# Designing a minibinder for a lactose/cellobiose transporter subunit

The target is PTS lactose/cellobiose transporter subunit IIA from Clostridium innocuum.

Target sequence: MNEEQIFTLILNAGDARTLALKAIRAARREDFKEAAKLIKESGQKLSIAHKTQMNLIQNEINGVDSHISLLVIHAQDHLMNAITIKELAQEIVWMKEGITDEDGNVH

Starting binder sequence: NKEELIEVIKEWIEINKEDEKNLEDWLKDTEKLLKKVEKKIEKKPDERYEILTAILEAMIEAIEIRIKFVEQRIKWLEKQLKKLEKDN

The two are predicted to dock like this:
Amino acid sequence: MNEEQIFTLILNAGDARTLALKAIRAARREDFKEAAKLIKESGQKLSIAHKTQMNLIQNEINGVDSHISLLVIHAQDHLMNAITIKELAQEIVWMKEGITDEDGNVH
Amino acid sequence: NKEELIEVIKEWIEINKEDEKNLEDWLKDTEKLLKKVEKKIEKKPDERYEILTAILEAMIEAIEIRIKFVEQRIKWLEKQLKKLEKDN
């Protein structure tokens, strides 16, 4: 049933967003191993959400008429939001870690 | 300290390589769905399939852009790792 898949998509996208935000908080505490772990888990949730999205599109191709098309669009918004937040969270973690530091002068 | 930074960079390389693999799998699945829609259009014209084609093509373009971005992240991380290991 498409409703169950739509719920699964929203849940996993929401989890991915939450994990990414937690990674930012971990980086603020300078717990960079935890931050990296949380970003990895966020990516795993996005993988599940992508597969669910593909199943919903497959159902549309097979002519399954969905009167819940607005719910699918809403679920897509959650997925796009989570992807963007995970990408930004990763950049924020890197900036806090100092991975982007230039070489310093040596005495 | 330097050893901790090397370990963290190695972990980020692994994370981004896993991301690249997941994006590549997503791209293949999306391309497969596009081919299915194109076959259905050949048998029976339908505006719904034309709309799905446009959506799937846009998704493919977006995924390809993300793959390029992740590939450049990996190259940049590998350069940073080499710099740190060279000083050992």
């Amino acid at each position: 049933m498409n409703e169950e898949q739509i719920f699964t998509l929203i849940l996993n996208a929401g989890d991915a967003r939450t994990l990414a935000l937690k990674a930012i908080r971990a980086a603020r505490r300078e717990d960079f191993k935890e931050a990296a772990k949380l970003i990895k888990e966020s990516g795993q949730k996005l993988s599940i959400a992508h597969k669910t999205q593909m199943n919903l599109i497959q159902n549309e191709i097979n002519g399954v008429d969905s009167h819940i098309s607005l719910l699918v669009i809403h679920a897509q918004d959650h997925l796009m939001n989570a992807i963007t937040i995970k990408e930004l969270a990763q950049e924020i973690v890197w900036m806090k870690e100092g991975i982007t530091d230039e070489d310093g002068n040596v005495h | 300290n330097k050893e901790e930074l090397i370990e963290v960079i190695k972990e980020w390389i692994e994370i981004n390589k896993e991301d690249e693999k997941n994006l590549e799998d997503w791209l293949k699945d999306t391309e497969k769905l596009l081919k299915k829609v194109e076959k259905k259009i050949e048998k029976k014209p339908d505006e719904r399939y034309e709309i799905l084609t446009a959506i799937l093509e846009a998704m493919i373009e977006a995924i390809e852009i993300r793959i390029k971005f992740v590939e450049q992240r990996i190259k940049w991380l590998e350069k940073q790792l080499k710099k740190l290991e060279k000083d050992n």

All the structures and binding outcomes here come from computation, and none has been measured.

## Along the binder's first helix

What happens when the binder's Ile15 goes to Thr and Asn22 to Arg? Ile15 rests against the target's Ala36 and Lys40, while Asn22 grazes its Ser47. The calculation disfavors this mutant and yields no reliable bound structure to inspect. Losing hydrophobic surface or adding a bulky charge could be responsible.

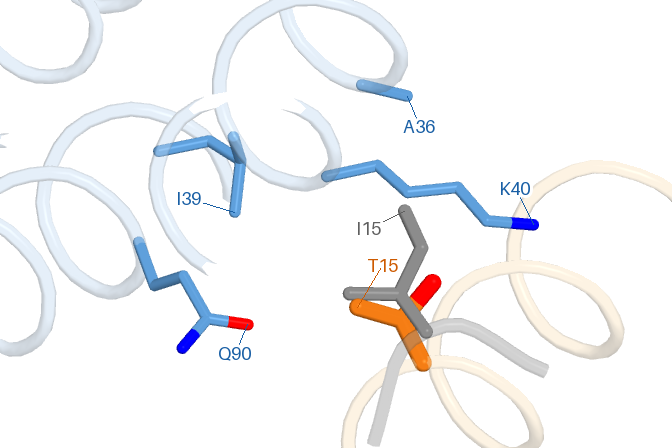
Ile15 to Thr near Ala36, Ile39, Lys40 and Gln90, with the old side chain gray, the new one orange and target residues blue. In every panel, a dashed line is a polar contact in that particular model; the text counts only contacts that most of the models share.

How about Ile15 to Val, Asp29 to Glu and Arg73 to Asp? Ile15 touches the target's Ala36 and Lys40, Asp29 its Met54, and Arg73, from the second helix, forms a salt bridge with its Glu91 and leans on Trp94. Predicted binding holds steady, so the starting sequence remains the working design. Val15 keeps the Lys40 contact and Glu29 stays on Met54, but Asp73 puts a negative charge beside Glu91. New salt bridges elsewhere may compensate.

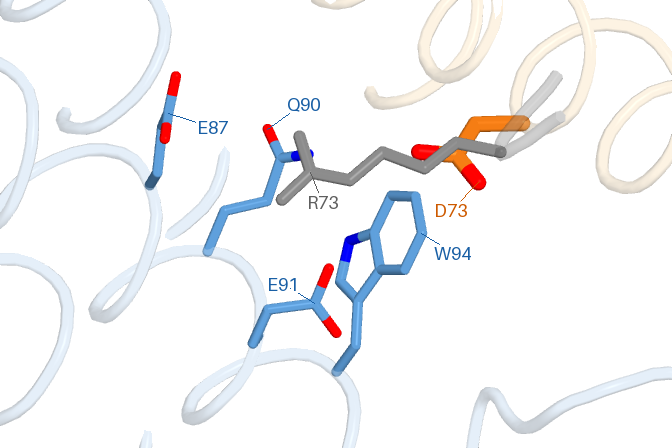
Arg73 to Asp, with the target's Glu87, Gln90, Glu91 and Trp94.

What do Asp19 to Thr, Trp26 to Asp and Lys83 to Arg do together? Asp19 pairs with the target's Lys86, Trp26 covers its His50 and Met54, and Lys83 has no stable partner. The calculation shows no real preference, and the mutations are left behind. Thr19 loses the salt bridge, Asp26 retains only His50, and Arg83 brushes the target's Thr100 and Glu102. Neither that bridge nor the large ring seems indispensable.

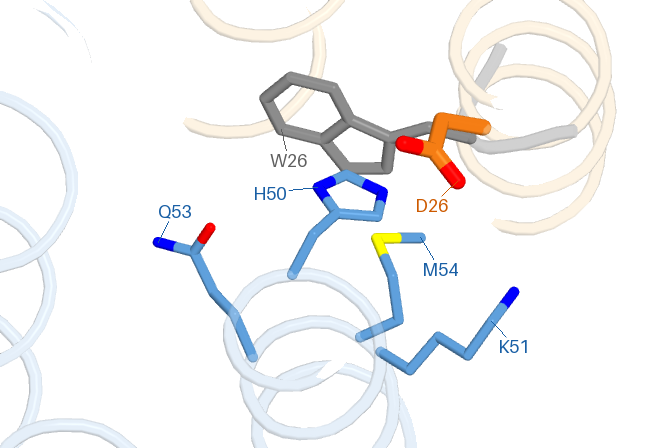
Trp26 to Asp, with the target's His50, Lys51, Gln53 and Met54.

Does Asp29 to Gln matter on its own? The aspartate lies against the target's Met54. The modelled interface is about as good as before, and Asp29 stays. Glutamine makes the same contact, and the binder's Trp26 gains a hydrogen bond to the target's Gln53. Touching Met54 evidently needs no charge.

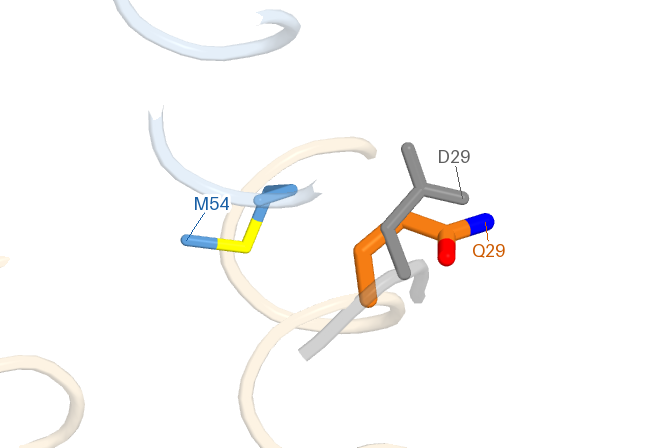
Asp29 to Gln beside the target's Met54.

What about Glu71 to Lys with Lys86 to Ala, both on the binder's second helix? Neither original residue has a lasting contact with the target. Predicted binding is essentially unchanged, and neither mutation is kept. The replacements make no steady contact either, which probably explains the indifference.

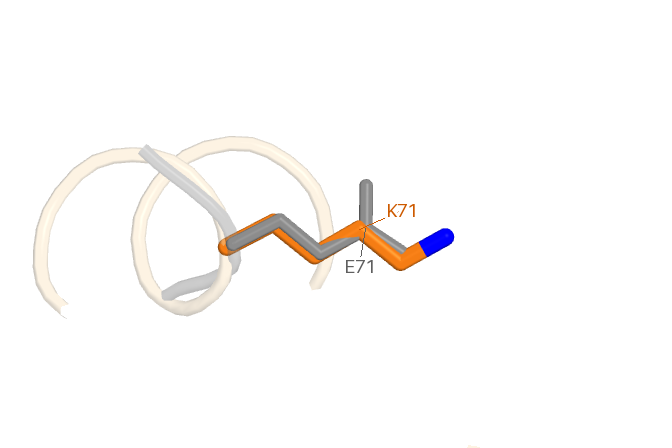
Glu71 to Lys, with no target residue near enough to draw.

## Around the target's Gln58 and Glu60

What follows from Lys36 to Gln and Arg48 to His? Lys36 hydrogen bonds to the target's Gln58, and Arg48 only skims its Glu60. This mutant is predicted to bind more tightly and becomes the working design. Gln36 preserves the hydrogen bond, while His48 settles against Glu60 and hydrogen bonds to it. The compact ring may fit better than a long, flexible arginine, though either mutation could be contributing.

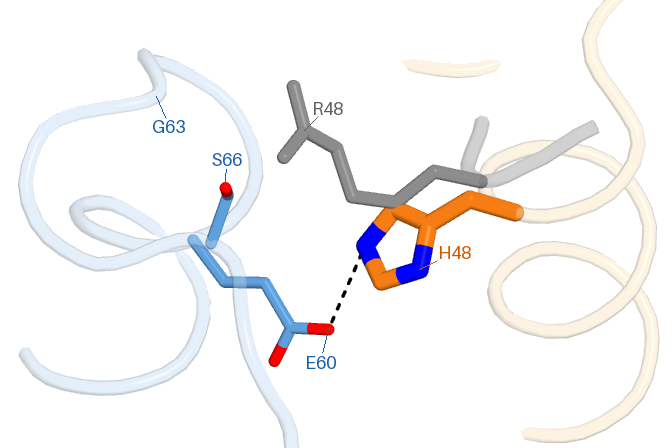
Arg48 to His, with the target's Glu60, Gly63 and Ser66.

How does the binder fare with Glu11 to Ile and Gln36 to Tyr? Glu11 has a glancing contact with the target's Ala36, and Gln36 holds the bond to its Gln58. The pair is predicted to diminish binding and is dropped. No trustworthy complex emerges, so it is only a guess that tyrosine is too bulky to replace glutamine here.

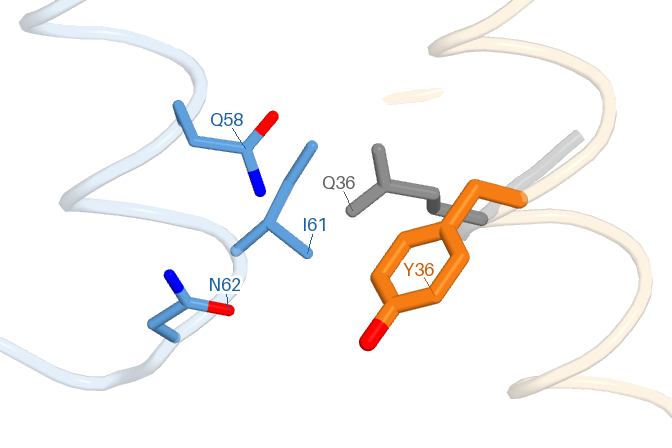
Gln36 to Tyr, with the target's Gln58, Ile61 and Asn62.

## Near the target's Ala36, Gln90 and Glu97

What does Val8 to Asn do by itself? The valine, early in the first helix, hardly reaches the target's Glu97. The modelled interface improves, and Asn8 joins the working design. It lies against Glu97 and hydrogen bonds to it. With no other mutation involved, the gain belongs to this one, probably because an amide can donate a hydrogen bond to a carboxylate and valine's side chain cannot.

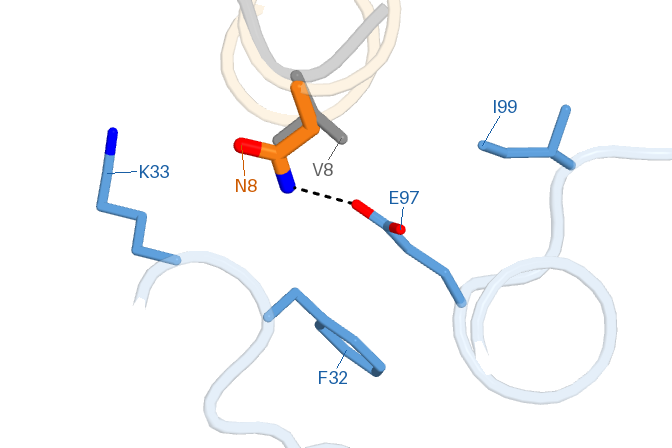
Val8 to Asn, with the target's Phe32, Lys33, Glu97 and Ile99.

What if Ile15 goes to Asn, His48 to Lys and Leu56 to Phe? Ile15 sits on the target's Ala36 and Lys40, His48 bonds to its Glu60, and Leu56 now just grazes its Ile57. The calculation strongly disfavors the combination, which is discarded. Asn15 bonds to the Ala36 backbone and Phe56 meets Ile57 and Ile61, but Lys48 nearly loses Glu60. The binder's Asn16 and Tyr49 also lose hydrogen bonds, to Gln90 and the Ile61 backbone, suggesting that the new contacts cost the fit at both ends.

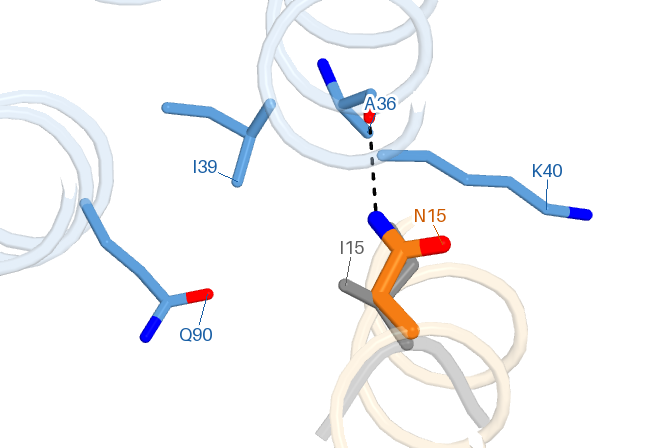
Ile15 to Asn, with the target's Ala36, Ile39, Lys40 and Gln90.

Do Leu5 to Ala, Glu11 to Ala and Asn16 to Gln shift the balance? Leu5 touches the target's Ile99, Glu11 brushes its Ala36, and Asn16 bonds to its Gln90. Predicted binding stays level, so the working design stands. Both alanines fall out of contact, while Gln16 keeps the bond and also reaches the target's Trp94. Gains and losses may cancel.

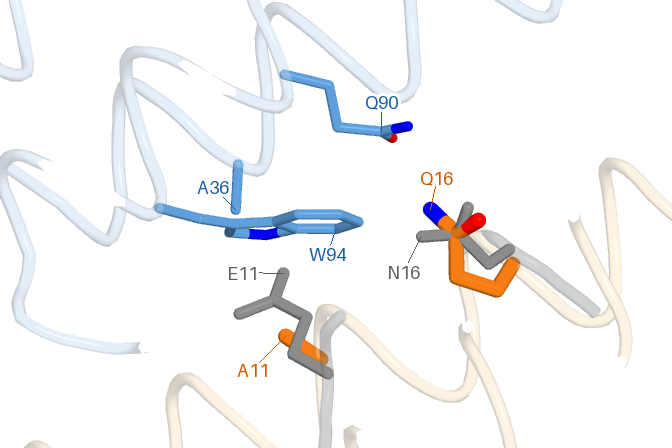
Asn16 to Gln and Glu11 to Ala, with the target's Ala36, Gln90 and Trp94.

## Beside the target's Ile61 and Trp94

Does pairing Asp29 to Gln with Lys40 to Arg make a difference? Asp29 contacts the target's Met54, and the binder's Lys40 lies along its Ile61. The calculation rates the mutant about the same, and it is not adopted. Both contacts survive, and Arg40 adds a hydrogen bond to the target's Asn62. Such a bond may be worth little if water can serve equally well.

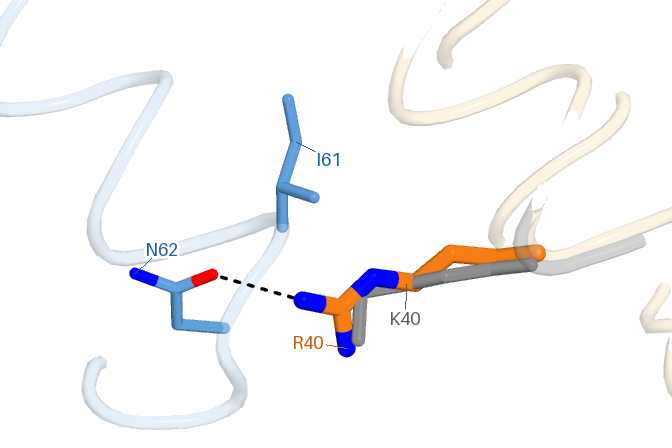
Lys40 to Arg, with the target's Ile61 and Asn62.

What comes of Gln36 to Phe and Leu77 to Ala? Gln36 bonds to the target's Gln58, and Leu77 presses on its Trp94. The modelled interface deteriorates, so both original residues stay. Phe36 touches Ile61 but cannot make the hydrogen bond. Ala77 still meets Trp94, yet the binder's Trp76 loses both Trp94 and Ile99. The missing bond and the loosened hydrophobic cluster are both plausible causes.

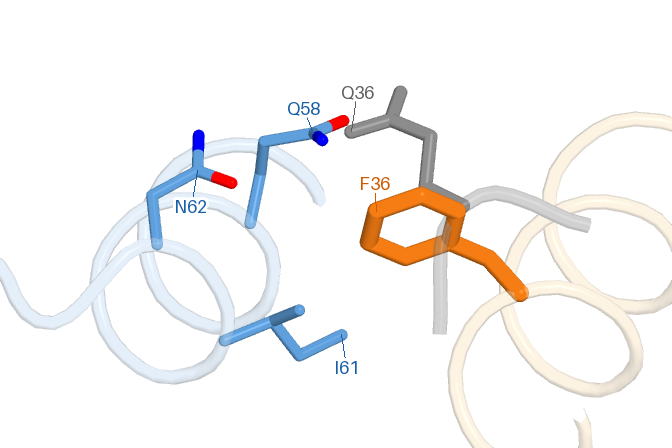
Gln36 to Phe, with the target's Gln58, Ile61 and Asn62.

How do Asn16 to Gln and Lys83 to Arg behave as a pair? Asn16 bonds to the target's Gln90, and Lys83 by now forms a salt bridge with its Asp103. Together they are predicted to boost binding, and both are carried forward. Gln16 again adds Trp94 to its Gln90 bond, while Arg83 bonds to the backbone of the target's Asp101 and touches Glu102. Each appeared earlier in a neutral mutant, so their value seems to depend on what accompanies them.

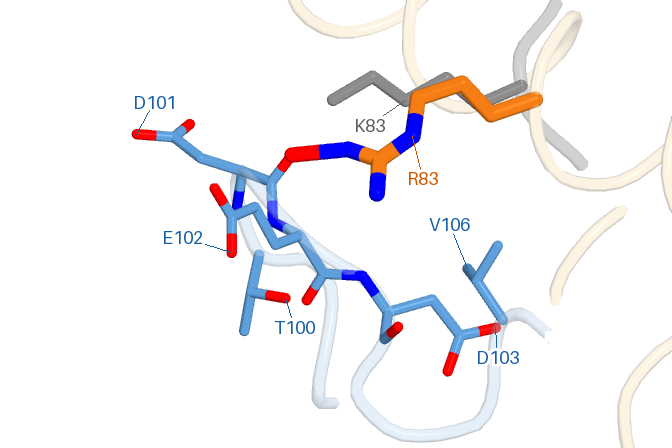
Lys83 to Arg, with the target's Thr100, Asp101, Glu102 and Asp103.

## Facing the target's His50 and Met54

What is the effect of Trp26 to Glu, Thr30 to Pro and Ile51 to Gln? Trp26 spans the target's His50 and Met54, Thr30 scarcely meets Met54, and Ile51 has no steady partner. The calculation favors this mutant, making it the working design. Glu26 hydrogen bonds to the target's Ser47 and, through a backbone contact, to His50. Pro30 nestles against Met54, Asp29 gains a bond to His50, and Gln51 stays out of contact. Proline usually strains a helix, but here it may help seat this stretch, although no mutation is tested alone.

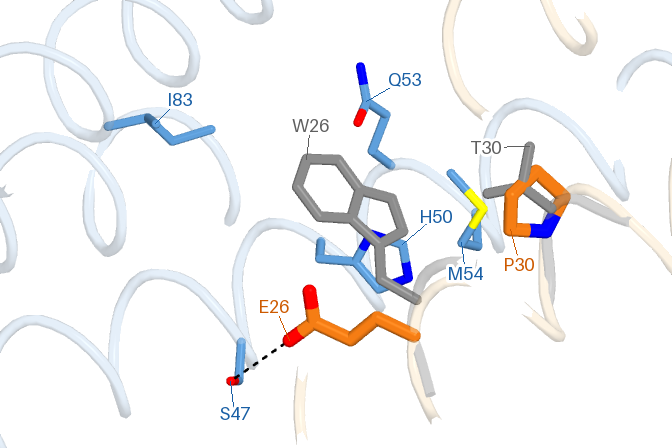
Trp26 to Glu and Thr30 to Pro, with the target's Ser47, His50, Gln53 and Met54.

And if Glu26 goes to Met and Pro30 to Arg? These residues supply the bonds to the target's Ser47 and His50 and a contact with its Met54. The mutant is predicted to bind more weakly and is set aside. Met26 touches His50 without hydrogen bonding, and Arg30 gives up Met54 to bond with His50 and Gln53. The new bonds apparently fail to replace the previous fit.

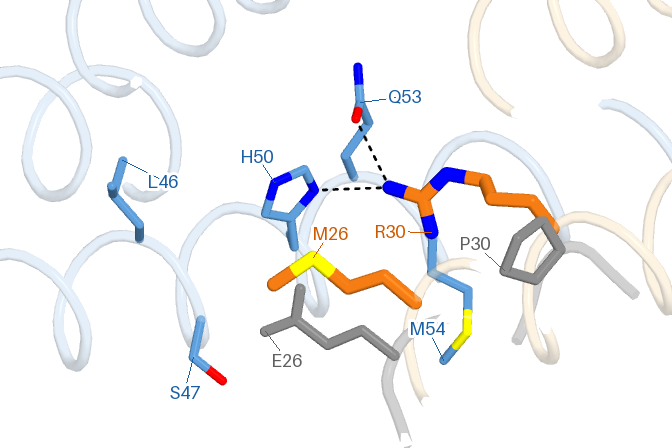
Glu26 to Met and Pro30 to Arg, with the target's Ser47, His50, Gln53 and Met54.

Where do Asn8 to Gln, Glu26 to Arg and Trp76 to Ala lead? Asn8 now bonds to the target's Lys33 and Glu97, Glu26 to its Ser47 and His50, and Trp76 covers its Trp94, Ile99 and Thr100. Predicted binding falls sharply, and none is kept. Gln8 merely touches the target's Phe32, Arg26 only rests on His50, and Ala76 meets just Asp101. Losing hydrogen bonds and a broad aromatic surface at once likely explains the size of the drop.

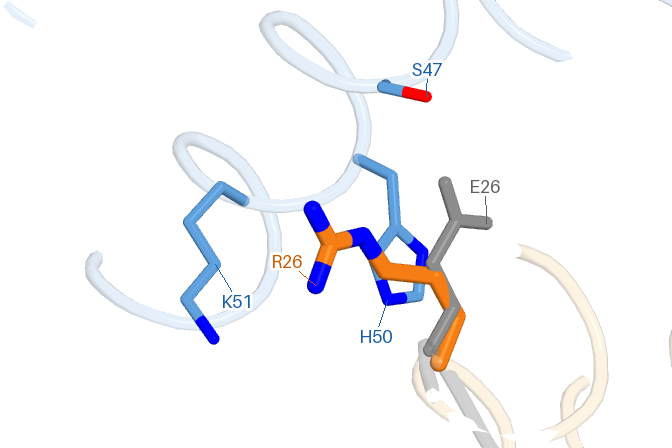
Glu26 to Arg, with the target's Ser47, His50 and Lys51.

## The target's Ile57 and Ile61, and its Ile99 loop

What happens with Leu33 to Val and Leu52 to Gln? Leu33 lies against the target's Ile57, Gln58 and Ile61, and Leu52 against its Glu60 and Ile61. The calculation disfavors the pair, and the leucines remain. Val33 reaches only Ile61, Gln52 makes faint contact, and the binder's His48 loses Glu60. Shorter or more polar side chains probably cover this hydrophobic patch less well.

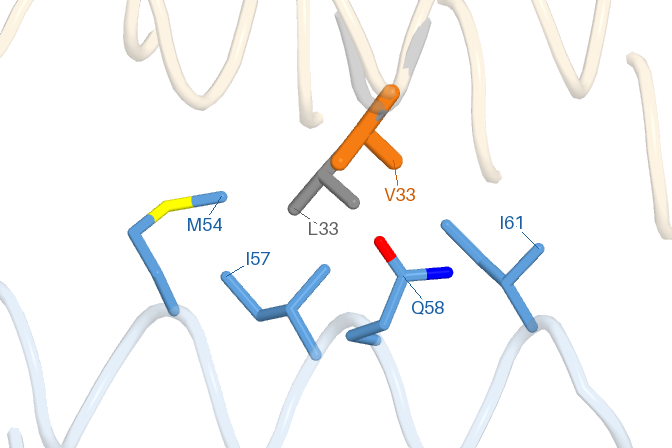
Leu33 to Val, with the target's Met54, Ile57, Gln58 and Ile61.

Does Gln80 to His alone change anything? The glutamine touches Ile99 and Asp101 in the target's loop. Predicted binding barely moves, and Gln80 is retained. Histidine keeps Ile99 and trades Asp101 for a hydrogen bond to the Thr100 backbone, apparently an even exchange.

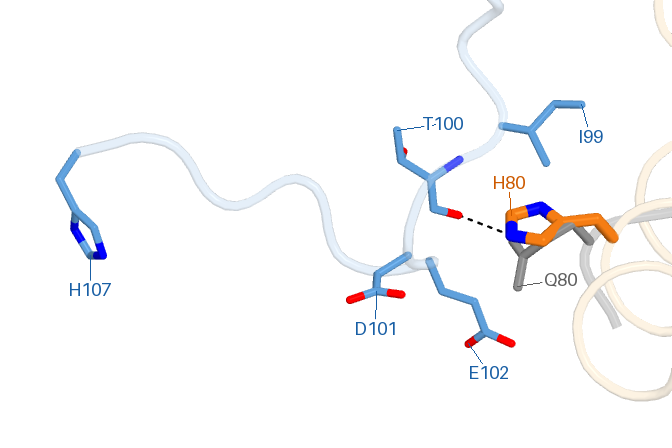
Gln80 to His, with the target's Ile99, Thr100, Asp101 and Glu102.

What about Ile9 to Val, Pro30 to Thr and Arg83 to Lys? Ile9 contacts the target's Ile99, Pro30 its Met54, and Arg83 now only brushes its Asp101 and Glu102. The modelled interface deteriorates, leaving the working design as it was. Val9 keeps Ile99 and Lys83 forms a salt bridge with Glu102, but Thr30 hardly touches Met54. The bonds from Glu26 and Asp29 to the Ser47 and His50 site vanish, hinting that proline helps position its neighbors.

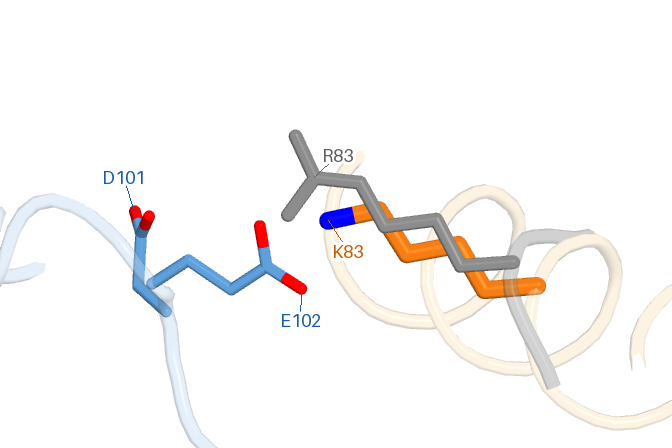
Arg83 to Lys, with the target's Asp101 and Glu102.

## What this target wants

The best design carries Asn8, Gln16, Glu26, Pro30, Gln36, His48, Gln51 and Arg83. Its interface is modelled with confidence, and it is predicted to bind far more tightly than the starting binder.

Final binder sequence: NKEELIENIKEWIEIQKEDEKNLEDELKDPEKLLKQVEKKIEKKPDEHYEQLTAILEAMIEAIEIRIKFVEQRIKWLEKQLKRLEKDN

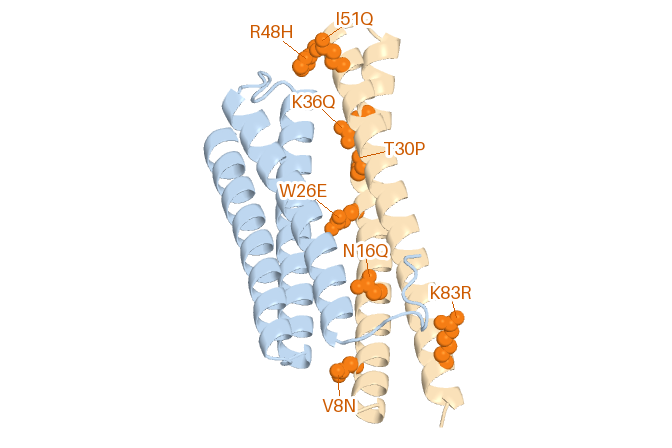
The final complex, with the target pale blue, the binder pale orange and the side chains that differ from the start as orange spheres.

The predictions favor substantial hydrophobic side chains over two patches. The binder's Trp12, Trp76 and Leu77 gather around the target's Trp94, with Leu5 and Ile9 on nearby Ile99, though Trp12 itself was never varied. The binder's Leu33, Val37, Tyr49, Leu52 and Leu56 cover the target's Ile57 and Ile61. Position 15 appears to prefer a nonpolar residue, either isoleucine or valine.

Around these patches, the predictions favor polar groups with the reach to meet a partner on the target: Asn8 for Glu97, Gln16 for Gln90, Gln36 for Gln58 and His48 for Glu60. Between the patches, they favor Glu26 at the target's Ser47 and His50, together with Pro30 on Met54. Only Asn8 shows its benefit in isolation. Positions 29 and 80 tolerate the polar alternatives tried, and extra salt bridges or hydrogen bonds do not reliably help.

The changes to avoid, all judged from mutants with several mutations, are aromatic rings at binder position 36, polar residues at 15 or 52, smaller side chains at 33, 76 or 77, and replacements for Asn8, Glu26, Pro30 or His48 that give up their modelled contacts.